Researcher: The target is a thioesterase domain-containing protein from Aspergillaceae.

Target sequence: MRTPNRPLDEFEQALITSCQSITNKEPETWGFSSTQTDLSLESGRQADPARAIYRLTITPELCNLHETLHGGCAATLVDVLSTTLVLALSSPGHFQRGGVTRNLRLTYLRPVARGMRVRLVTEAVHLGRRLVLLRSEIRALPGDPGTEDDLQDGLDGILCVVAEHEKANTDPVVKL

Starting binder: DNEAVLQAILEYKELGWPVQPWEFNGKVYVRAEKDTDDFYQTVDFVFDGDRLSKLTFTNTPKD

Folding the sequences together gives this model.
């Protein structure tokens, strides 16, 4: 997983570990390849709000017949990558198993063309004992294919997808 | 020409999910449903013409 040219803090290392645990499994029918998409960490923050920002390339296997990001693939990206934030925040008894999705809602505002680089921003809106609520965005980055991506903060991006993801804790109760 | 609508219907039918399309107020709605041992699951699509505008997955515990 590619990272910015700076020291990463402990939480950003936990995000990388969480990505490896989710994306090292053989993909099911509608998974994505972290290697083929060049999945990269832009930044992570543990609180106020907790947030992770990833970048990836919309490769041909993620596209529909119109050569734009397939809606189901967009939902999978949000599901998987917002769950990495939950795992990085987790502890025994609290989302260490990743939880179960109760609700996932995407609103598609603009299509994302094949080959575009995107920012996926995911934030924890609520971190409850039993429920977490995550908000995510997919933003298309301007630029030509093959332009160097230095993972620097401060890039805007065109808002293409907004999402909400509600997860329920499924960890066993931890007794002390 | 509702090619995207047909694609969504076929994808979920191939997974064995019952699929119900309908039209209301100029939009096309598609619901795919699955009744599992532990959950009732739905995926709802909203199409504005041939453009997918919204997707909602709901996973309802049976207990």
């Amino acid at each position: 997983m590619r990272t910015p040219n700076r020291p990463l803090d402990e939480f950003e290392q936990a995000l990388i570990t969480s990505c490896q645990s989710i994306t090292n499994k053989e993909p099911e029918t509608w998974g994505f390849s972290s290697t083929q998409t060049d999945l990269s960490l832009e930044s992570g923050r543990q609180a106020d709000p907790a947030r992770a920002i990833y970048r990836l390339t919309i490769t041909p296997e993620l596209c529909n017949l119109h050569e734009t990001l397939h809606g189901g693939c967009a939902a999978t990206l949000v599901d998987v990558l917002s769950t990495t934030l939950v795992l990085a925040l987790s502890s025994p008894g609290h989302f260490q198993r990743g939880g179960v999705t109760r609700n996932l809602r995407l609103t598609y505002l603009r299509p994302v063309a094949r080959g575009m680089r995107v920012r996926l921003v995911t934030e924890a809106v609520h971190l409850g004992r039993r429920l977490v609520l995550l908000r995510s965005e997919i933003r298309a980055l301007p630029g030509d294919p093959g332009t160097e991506d230095d993972l620097q903060d401060g890039l805007d991006g065109i808002l293409c997808v907004v999402a909400e993801h509600e997860k329920a804790n499924t960890d066993p109760v931890v007794k002390l | 020409d509702n090619e995207a609508v047909l694609q969504a219907i076929l994808e979920y039918k191939e997974l064995g999910w019952p699929v119900q399309p309908w039209e209301f107020n100029g939009k096309v709605y598609v619901r795919a449903e699955k009744d599992t041992d532990d959950f009732y699951q739905t995926v709802d699509f909203v199409f504005d013409g041939d453009r997918l505008s919204k997707l909602t997955f709901t996973n309802t515990p049976k207990d």

Modeller: All structures and binding outcomes here are model predictions, so experiments might show otherwise.

Researcher: The first candidate changes binder Lys54 to Val, Thr56 to Met and Phe57 to Ile. Lys54 grazes the target, Thr56 rests on target Arg105, and Phe57 on target Thr101 and Leu104.

Modeller: It is inferior by the score. Val54 and Met56 lie against Arg105, but Ile57 loses Thr101, perhaps lacking the ring's reach.

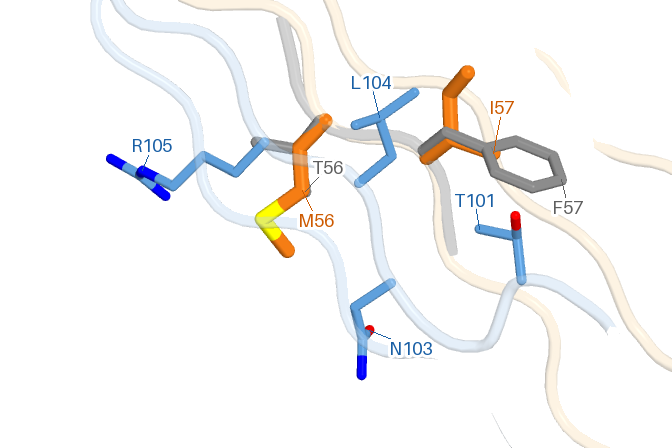
Phe57 to Ile and Thr56 to Met near Thr101, Leu104 and Arg105, with old side chains gray, new ones orange and target residues blue. These views use one predicted model apiece and draw its polar contacts as dashes; the text follows the consensus of the predictions, so the two can differ.

Researcher: What about Gln7 to Ile, Tyr12 to Val and Asn59 to Asp? Gln7 brushes target His70, Tyr12 has no stable contact, and Asn59 hydrogen-bonds to the target's Thr101 and Arg102 backbones.

Modeller: By the score, inferior. The binder shifts, and Asp59 keeps only the Arg102 bond, plausibly because its side chain cannot donate a hydrogen bond.

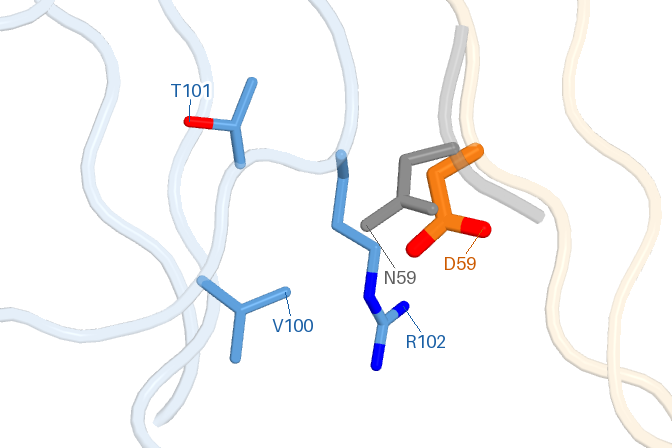
Asn59 to Asp beside target Thr101 and Arg102.

Researcher: And Leu15 to Ile, Asp50 to Tyr and Leu52 to Lys? Only Leu52 has a steady partner, target Tyr108.

Modeller: That is far inferior, with no reliable placement on the target. Putting a charge against Tyr108's ring may contribute.

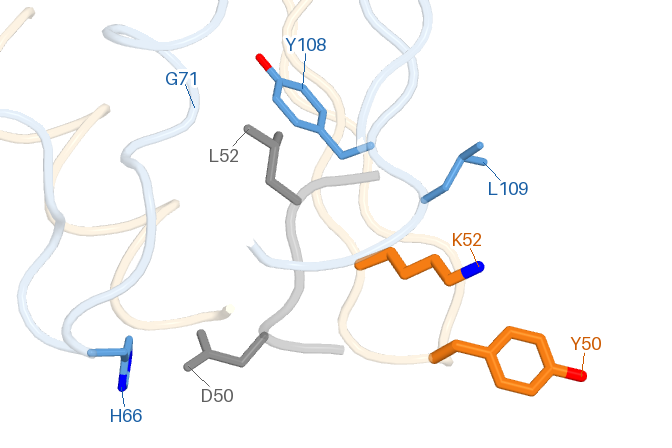
Leu52 to Lys and Asp50 to Tyr, overlaid on the earlier pose near target His66 and Tyr108.

Researcher: Next come Gln7 to Glu, Phe39 to Tyr and Lys54 to Thr. These lightly touch target His70, Val100 and Leu106 through Tyr108, respectively.

Modeller: The score rates this superior, making it the parent sequence. Thr54 packs against target Arg105 and Thr107, and binder Thr56 gains a hydrogen bond to Arg105. Removing a positive charge near that arginine could help, though no change is isolated.

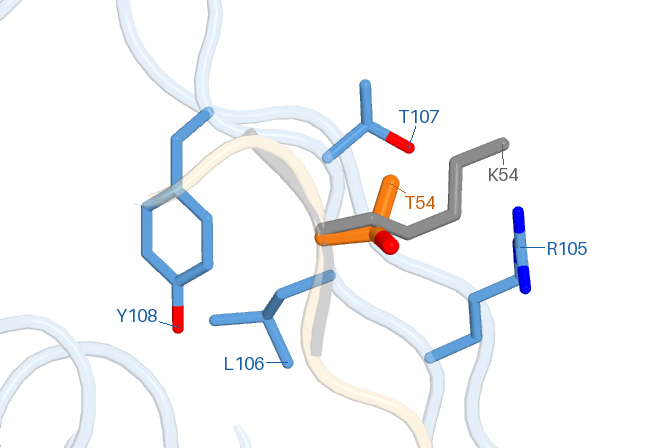
Lys54 to Thr beside target Arg105 and Thr107.

Researcher: How about Arg51 to Glu, Leu52 to Asn and Thr58 to Gln? Arg51 bonds to target Tyr108's backbone, Leu52 leans on that residue, and Thr58 hydrogen-bonds to target Asn103.

Modeller: Far inferior by the score. Asn52 still packs there, but both hydrogen bonds vanish, probably loosening both ends of the binder's contact strand.

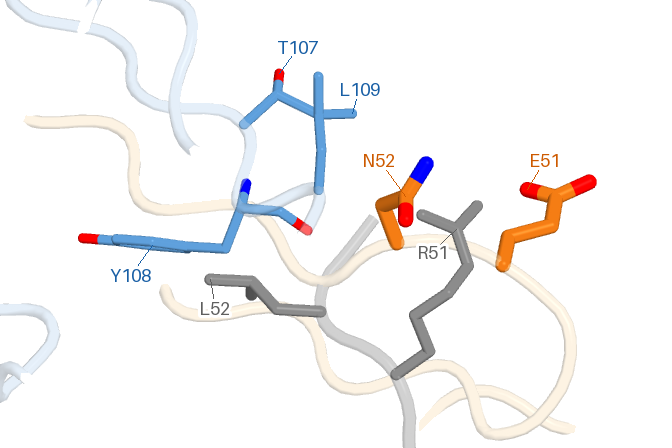
Leu52 to Asn and Arg51 to Glu near target Tyr108 and Leu109, with the old binder overlaid on the new pose.

Researcher: Take Ser53 to Tyr, Thr54 to Glu and Phe57 to Gln. Ser53 pairs backbones with target Tyr108, Thr54 meets target Arg105 and Thr107, and Phe57 covers target Thr101 and Leu104.

Modeller: This ranks inferior. Tyr53 reaches Thr107, but Gln57 misses Thr101, and binder Asn59 releases target Arg102. A polar amide probably replaces the ring poorly.

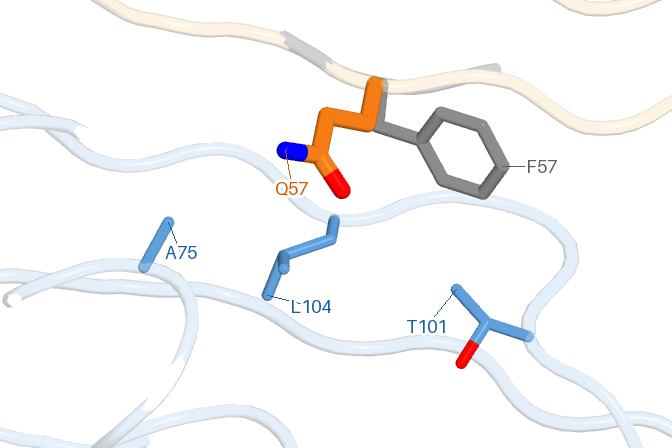
Phe57 to Gln near target Thr101 and Leu104.

Researcher: What of Glu11 to Ile, Phe57 to Arg and Thr58 to Ala? Glu11 skims target His70, while the others hold target Thr101, Leu104 and Asn103.

Modeller: The score finds it far inferior. Arg57 retains only Leu104, Ala58 lacks a hydroxyl for Asn103, and binder Asn59 and Pro61 leave target Arg102. That end of the strand seems to loosen.

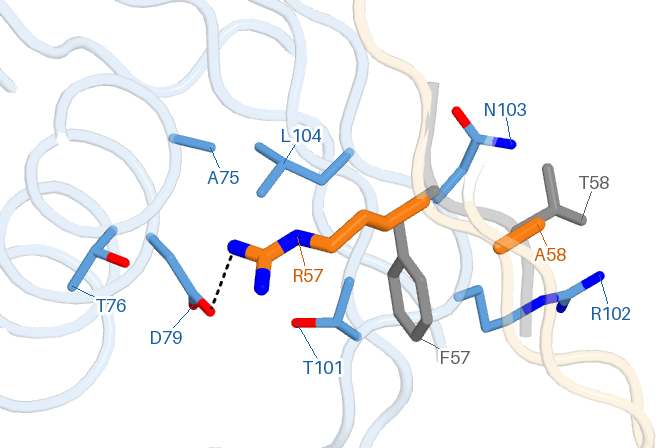
Phe57 to Arg and Thr58 to Ala near target Thr101, Asn103 and Leu104.

Researcher: Consider Glu3 to Tyr, Arg51 to Leu and Phe57 to Leu. Glu3 grazes target Leu65 and His66, Arg51 bonds to target Tyr108, and Phe57 sits on its usual pair.

Modeller: An inferior candidate. Tyr3 and Leu51 make no lasting contact, and Leu57 keeps just its backbone bond to target Leu104. Hydrophobicity alone seems insufficient there.

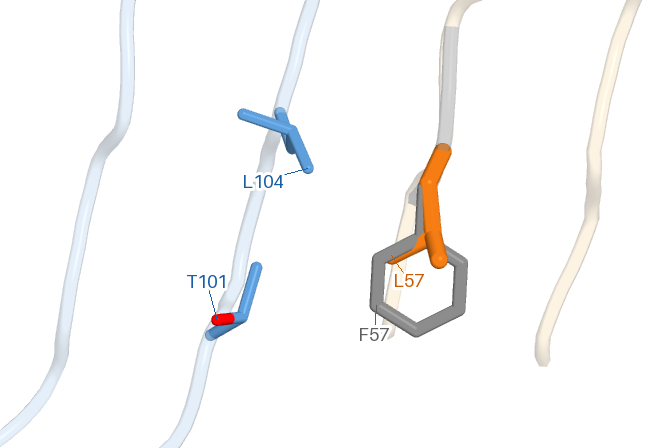
Phe57 to Leu near target Thr101 and Leu104.

Researcher: And Glu7 to Gln, Thr54 to Val and Leu55 to Met? Glu7 brushes target Asn64 and His70, Thr54 meets target Arg105 and Thr107, and Leu55 nestles against target Ala75 and Tyr108.

Modeller: Roughly level by the score, so the parent sequence stays. Val54 loses Thr107, but flexible Met55 preserves leucine's contacts, suggesting either fits.

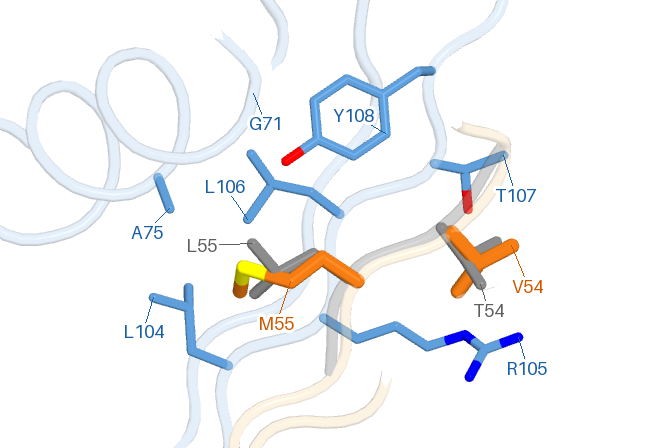
Leu55 to Met and Thr54 to Val near target Ala75, Arg105 and Tyr108.

Researcher: Now Glu3 to Arg, Thr56 to Val and Phe57 to Val. Glu3 skims target Leu65 and His66, Thr56 bonds to target Arg105, and Phe57 covers target Thr101 and Leu104.

Modeller: It comes out far inferior. Val56 still rests on Arg105, but Val57, probably too short, loses both packing partners, and contacts with target Arg102 weaken.

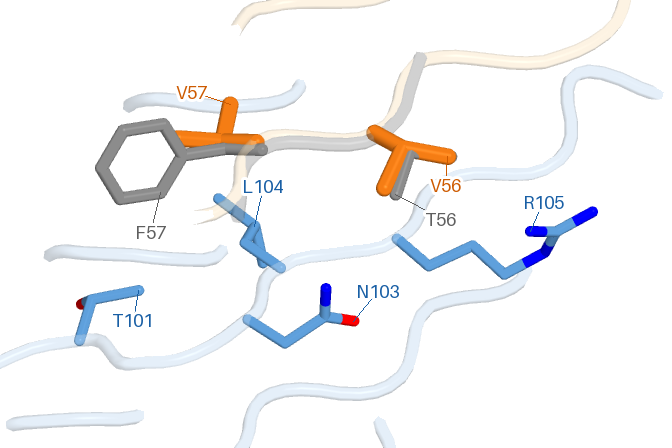
Phe57 to Val and Thr56 to Val near target Thr101, Leu104 and Arg105.

Researcher: What about Glu3 to Leu, Thr54 to Ala and Thr56 to Glu? Glu3 is peripheral, both threonines contact target Arg105, and Thr54 also meets target Thr107.

Modeller: Inferior by the score. Glu56 packs against Arg105 and bonds to target Asn103, but Ala54 hardly reaches the target. That lost packing may outweigh the new bond.

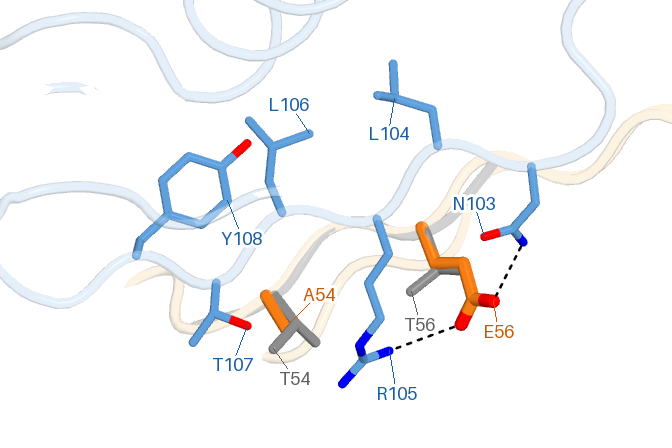
Thr56 to Glu and Thr54 to Ala near target Asn103, Arg105 and Thr107.

Researcher: And Leu6 to Asp, Ser53 to Ile and Thr54 to Ser? Leu6 has no steady partner, Ser53 pairs with target Tyr108, and Thr54 meets target Arg105 and Thr107.

Modeller: The score is essentially unchanged, as is the parent sequence. Ile53 keeps the backbone bond. Ser54 makes only glancing contact, so packing there appears dispensable, and the previous result remains uncertain in cause.

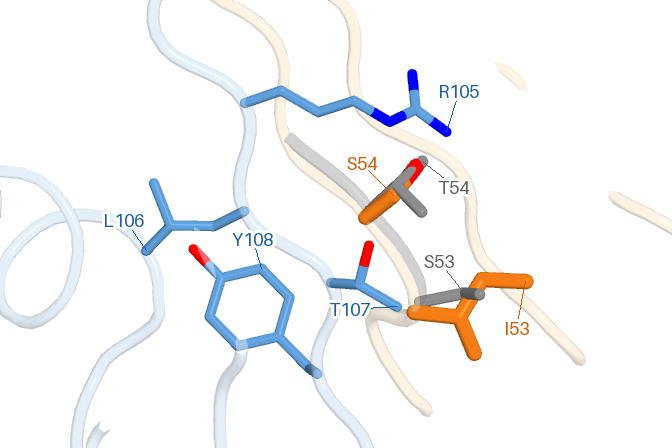
Thr54 to Ser and Ser53 to Ile along target Arg105 through Tyr108.

Researcher: Then Leu55 to Phe, Thr56 to Tyr and Phe57 to Ile. The old residues contact the target at Ala75 and Tyr108, at Arg105, and at Thr101 and Leu104, respectively.

Modeller: Far inferior, and no dependable pose emerges. New rings might crowd the interface while position 57 loses its own.

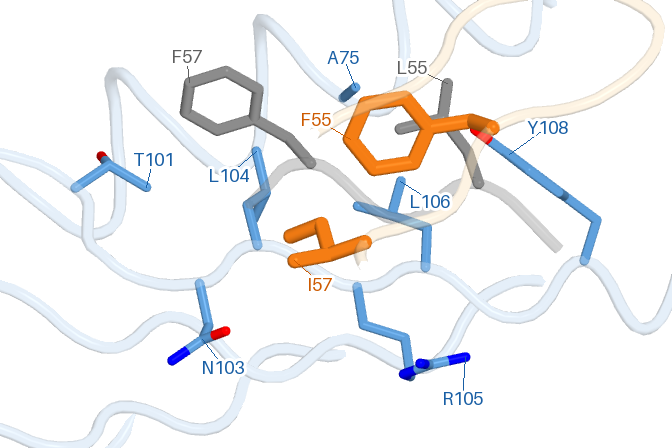
Leu55 to Phe and Phe57 to Ile near target Ala75, Leu104 and Tyr108.

Researcher: How about Glu11 to Phe, Ser53 to Leu and Thr56 to Val? Glu11 grazes target His70, Ser53 pairs with target Tyr108, and Thr56 bonds to target Arg105.

Modeller: Superior by the score, this becomes the parent sequence. Phe11 has no steady contact, Leu53 keeps the pairing, and Val56 packs against Arg105. Binder Glu7 and Asp50 gain hydrogen bonds to target His70 and His66, respectively. Those may help, as may valine's preference for strands.

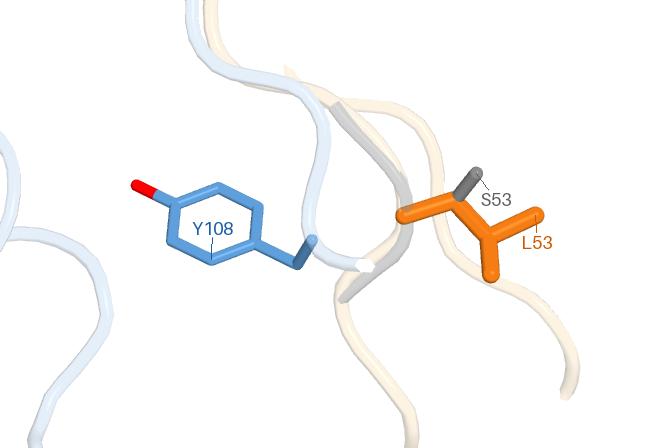
Ser53 to Leu beside target Tyr108.

Researcher: What of Glu3 to Pro, Ala4 to Tyr and Ala8 to Ser? Only Glu3 touches the target, faintly, at Leu65.

Modeller: That proves far inferior. Tyr4 packs against target Asn64 and His66, but binder Asp50 loses its His66 bond. Proline and serine may also destabilize the binder's helix.

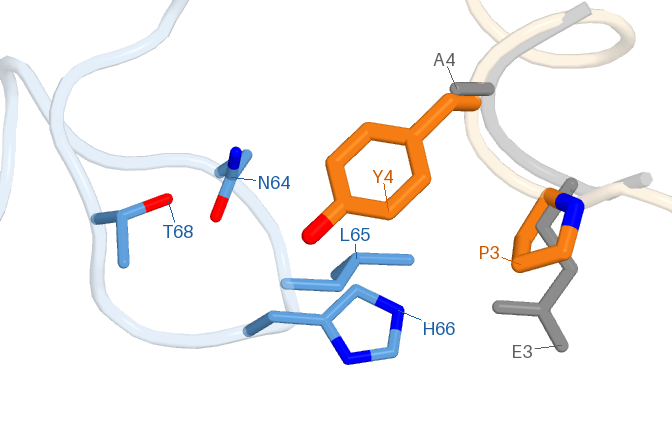
Ala4 to Tyr and Glu3 to Pro near target Asn64, Leu65 and His66.

Researcher: And Ala4 to Tyr, Trp17 to Tyr and Asn25 to Asp? None has a stable target contact.

Modeller: By the score it is inferior. Tyr4 again meets target Asn64 and His66. Binder Glu3 gains a bond to His66, but Glu7 and Asp50 lose their histidine bonds, possibly displaced by the ring.

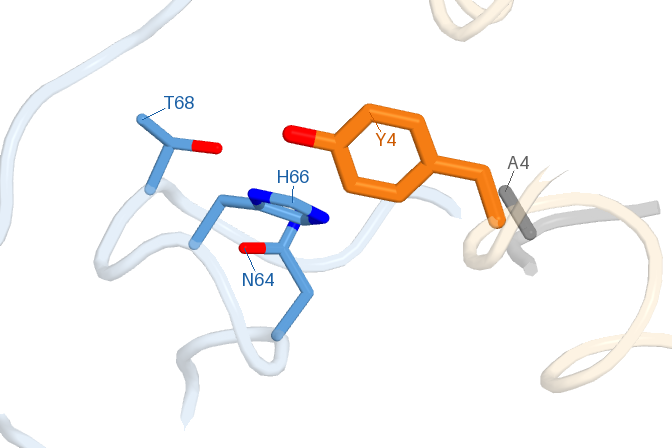
Ala4 to Tyr near target Asn64 and His66.

Researcher: Which design is best overall?

Modeller: The one carrying Gln7 to Glu, Glu11 to Phe, Phe39 to Tyr, Ser53 to Leu, Lys54 to Thr and Thr56 to Val. It is superior to the start by the score, with a confidently predicted interface.

Final binder: DNEAVLEAILFYKELGWPVQPWEFNGKVYVRAEKDTDDYYQTVDFVFDGDRLLTLVFTNTPKD

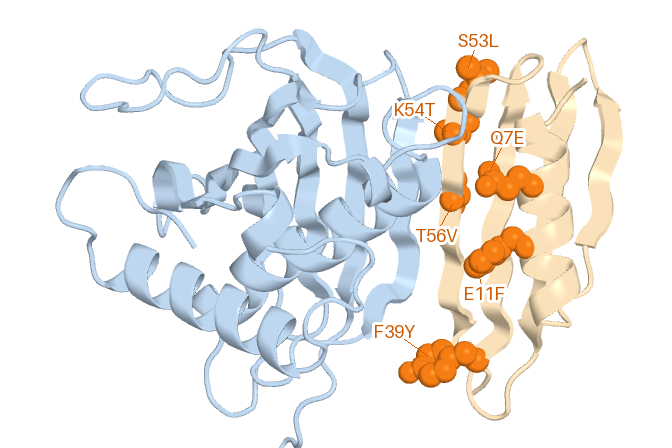
The final complex, with the target pale blue, the binder pale orange and changed side chains as orange spheres.

Researcher: What does this target want from a binder?

Modeller: The predictions favor a strand pairing backbones with target Arg102, Leu104, Leu106 and Tyr108. Along it, they favor Phe57 over target Thr101 and Leu104, Leu52 against Tyr108, and leucine or methionine at 55 against target Ala75 and Tyr108. Binder Arg51, Thr58 and Asn59 supply hydrogen bonds, while acidic Glu7 and Asp50 suit target His70 and His66. Positions 53 and 54 are more tolerant, and valine or threonine suits 56.

They disfavor replacing Phe57, putting polar residues at 52, or placing tyrosine at 4. Every such candidate is inferior, although each carries other changes too.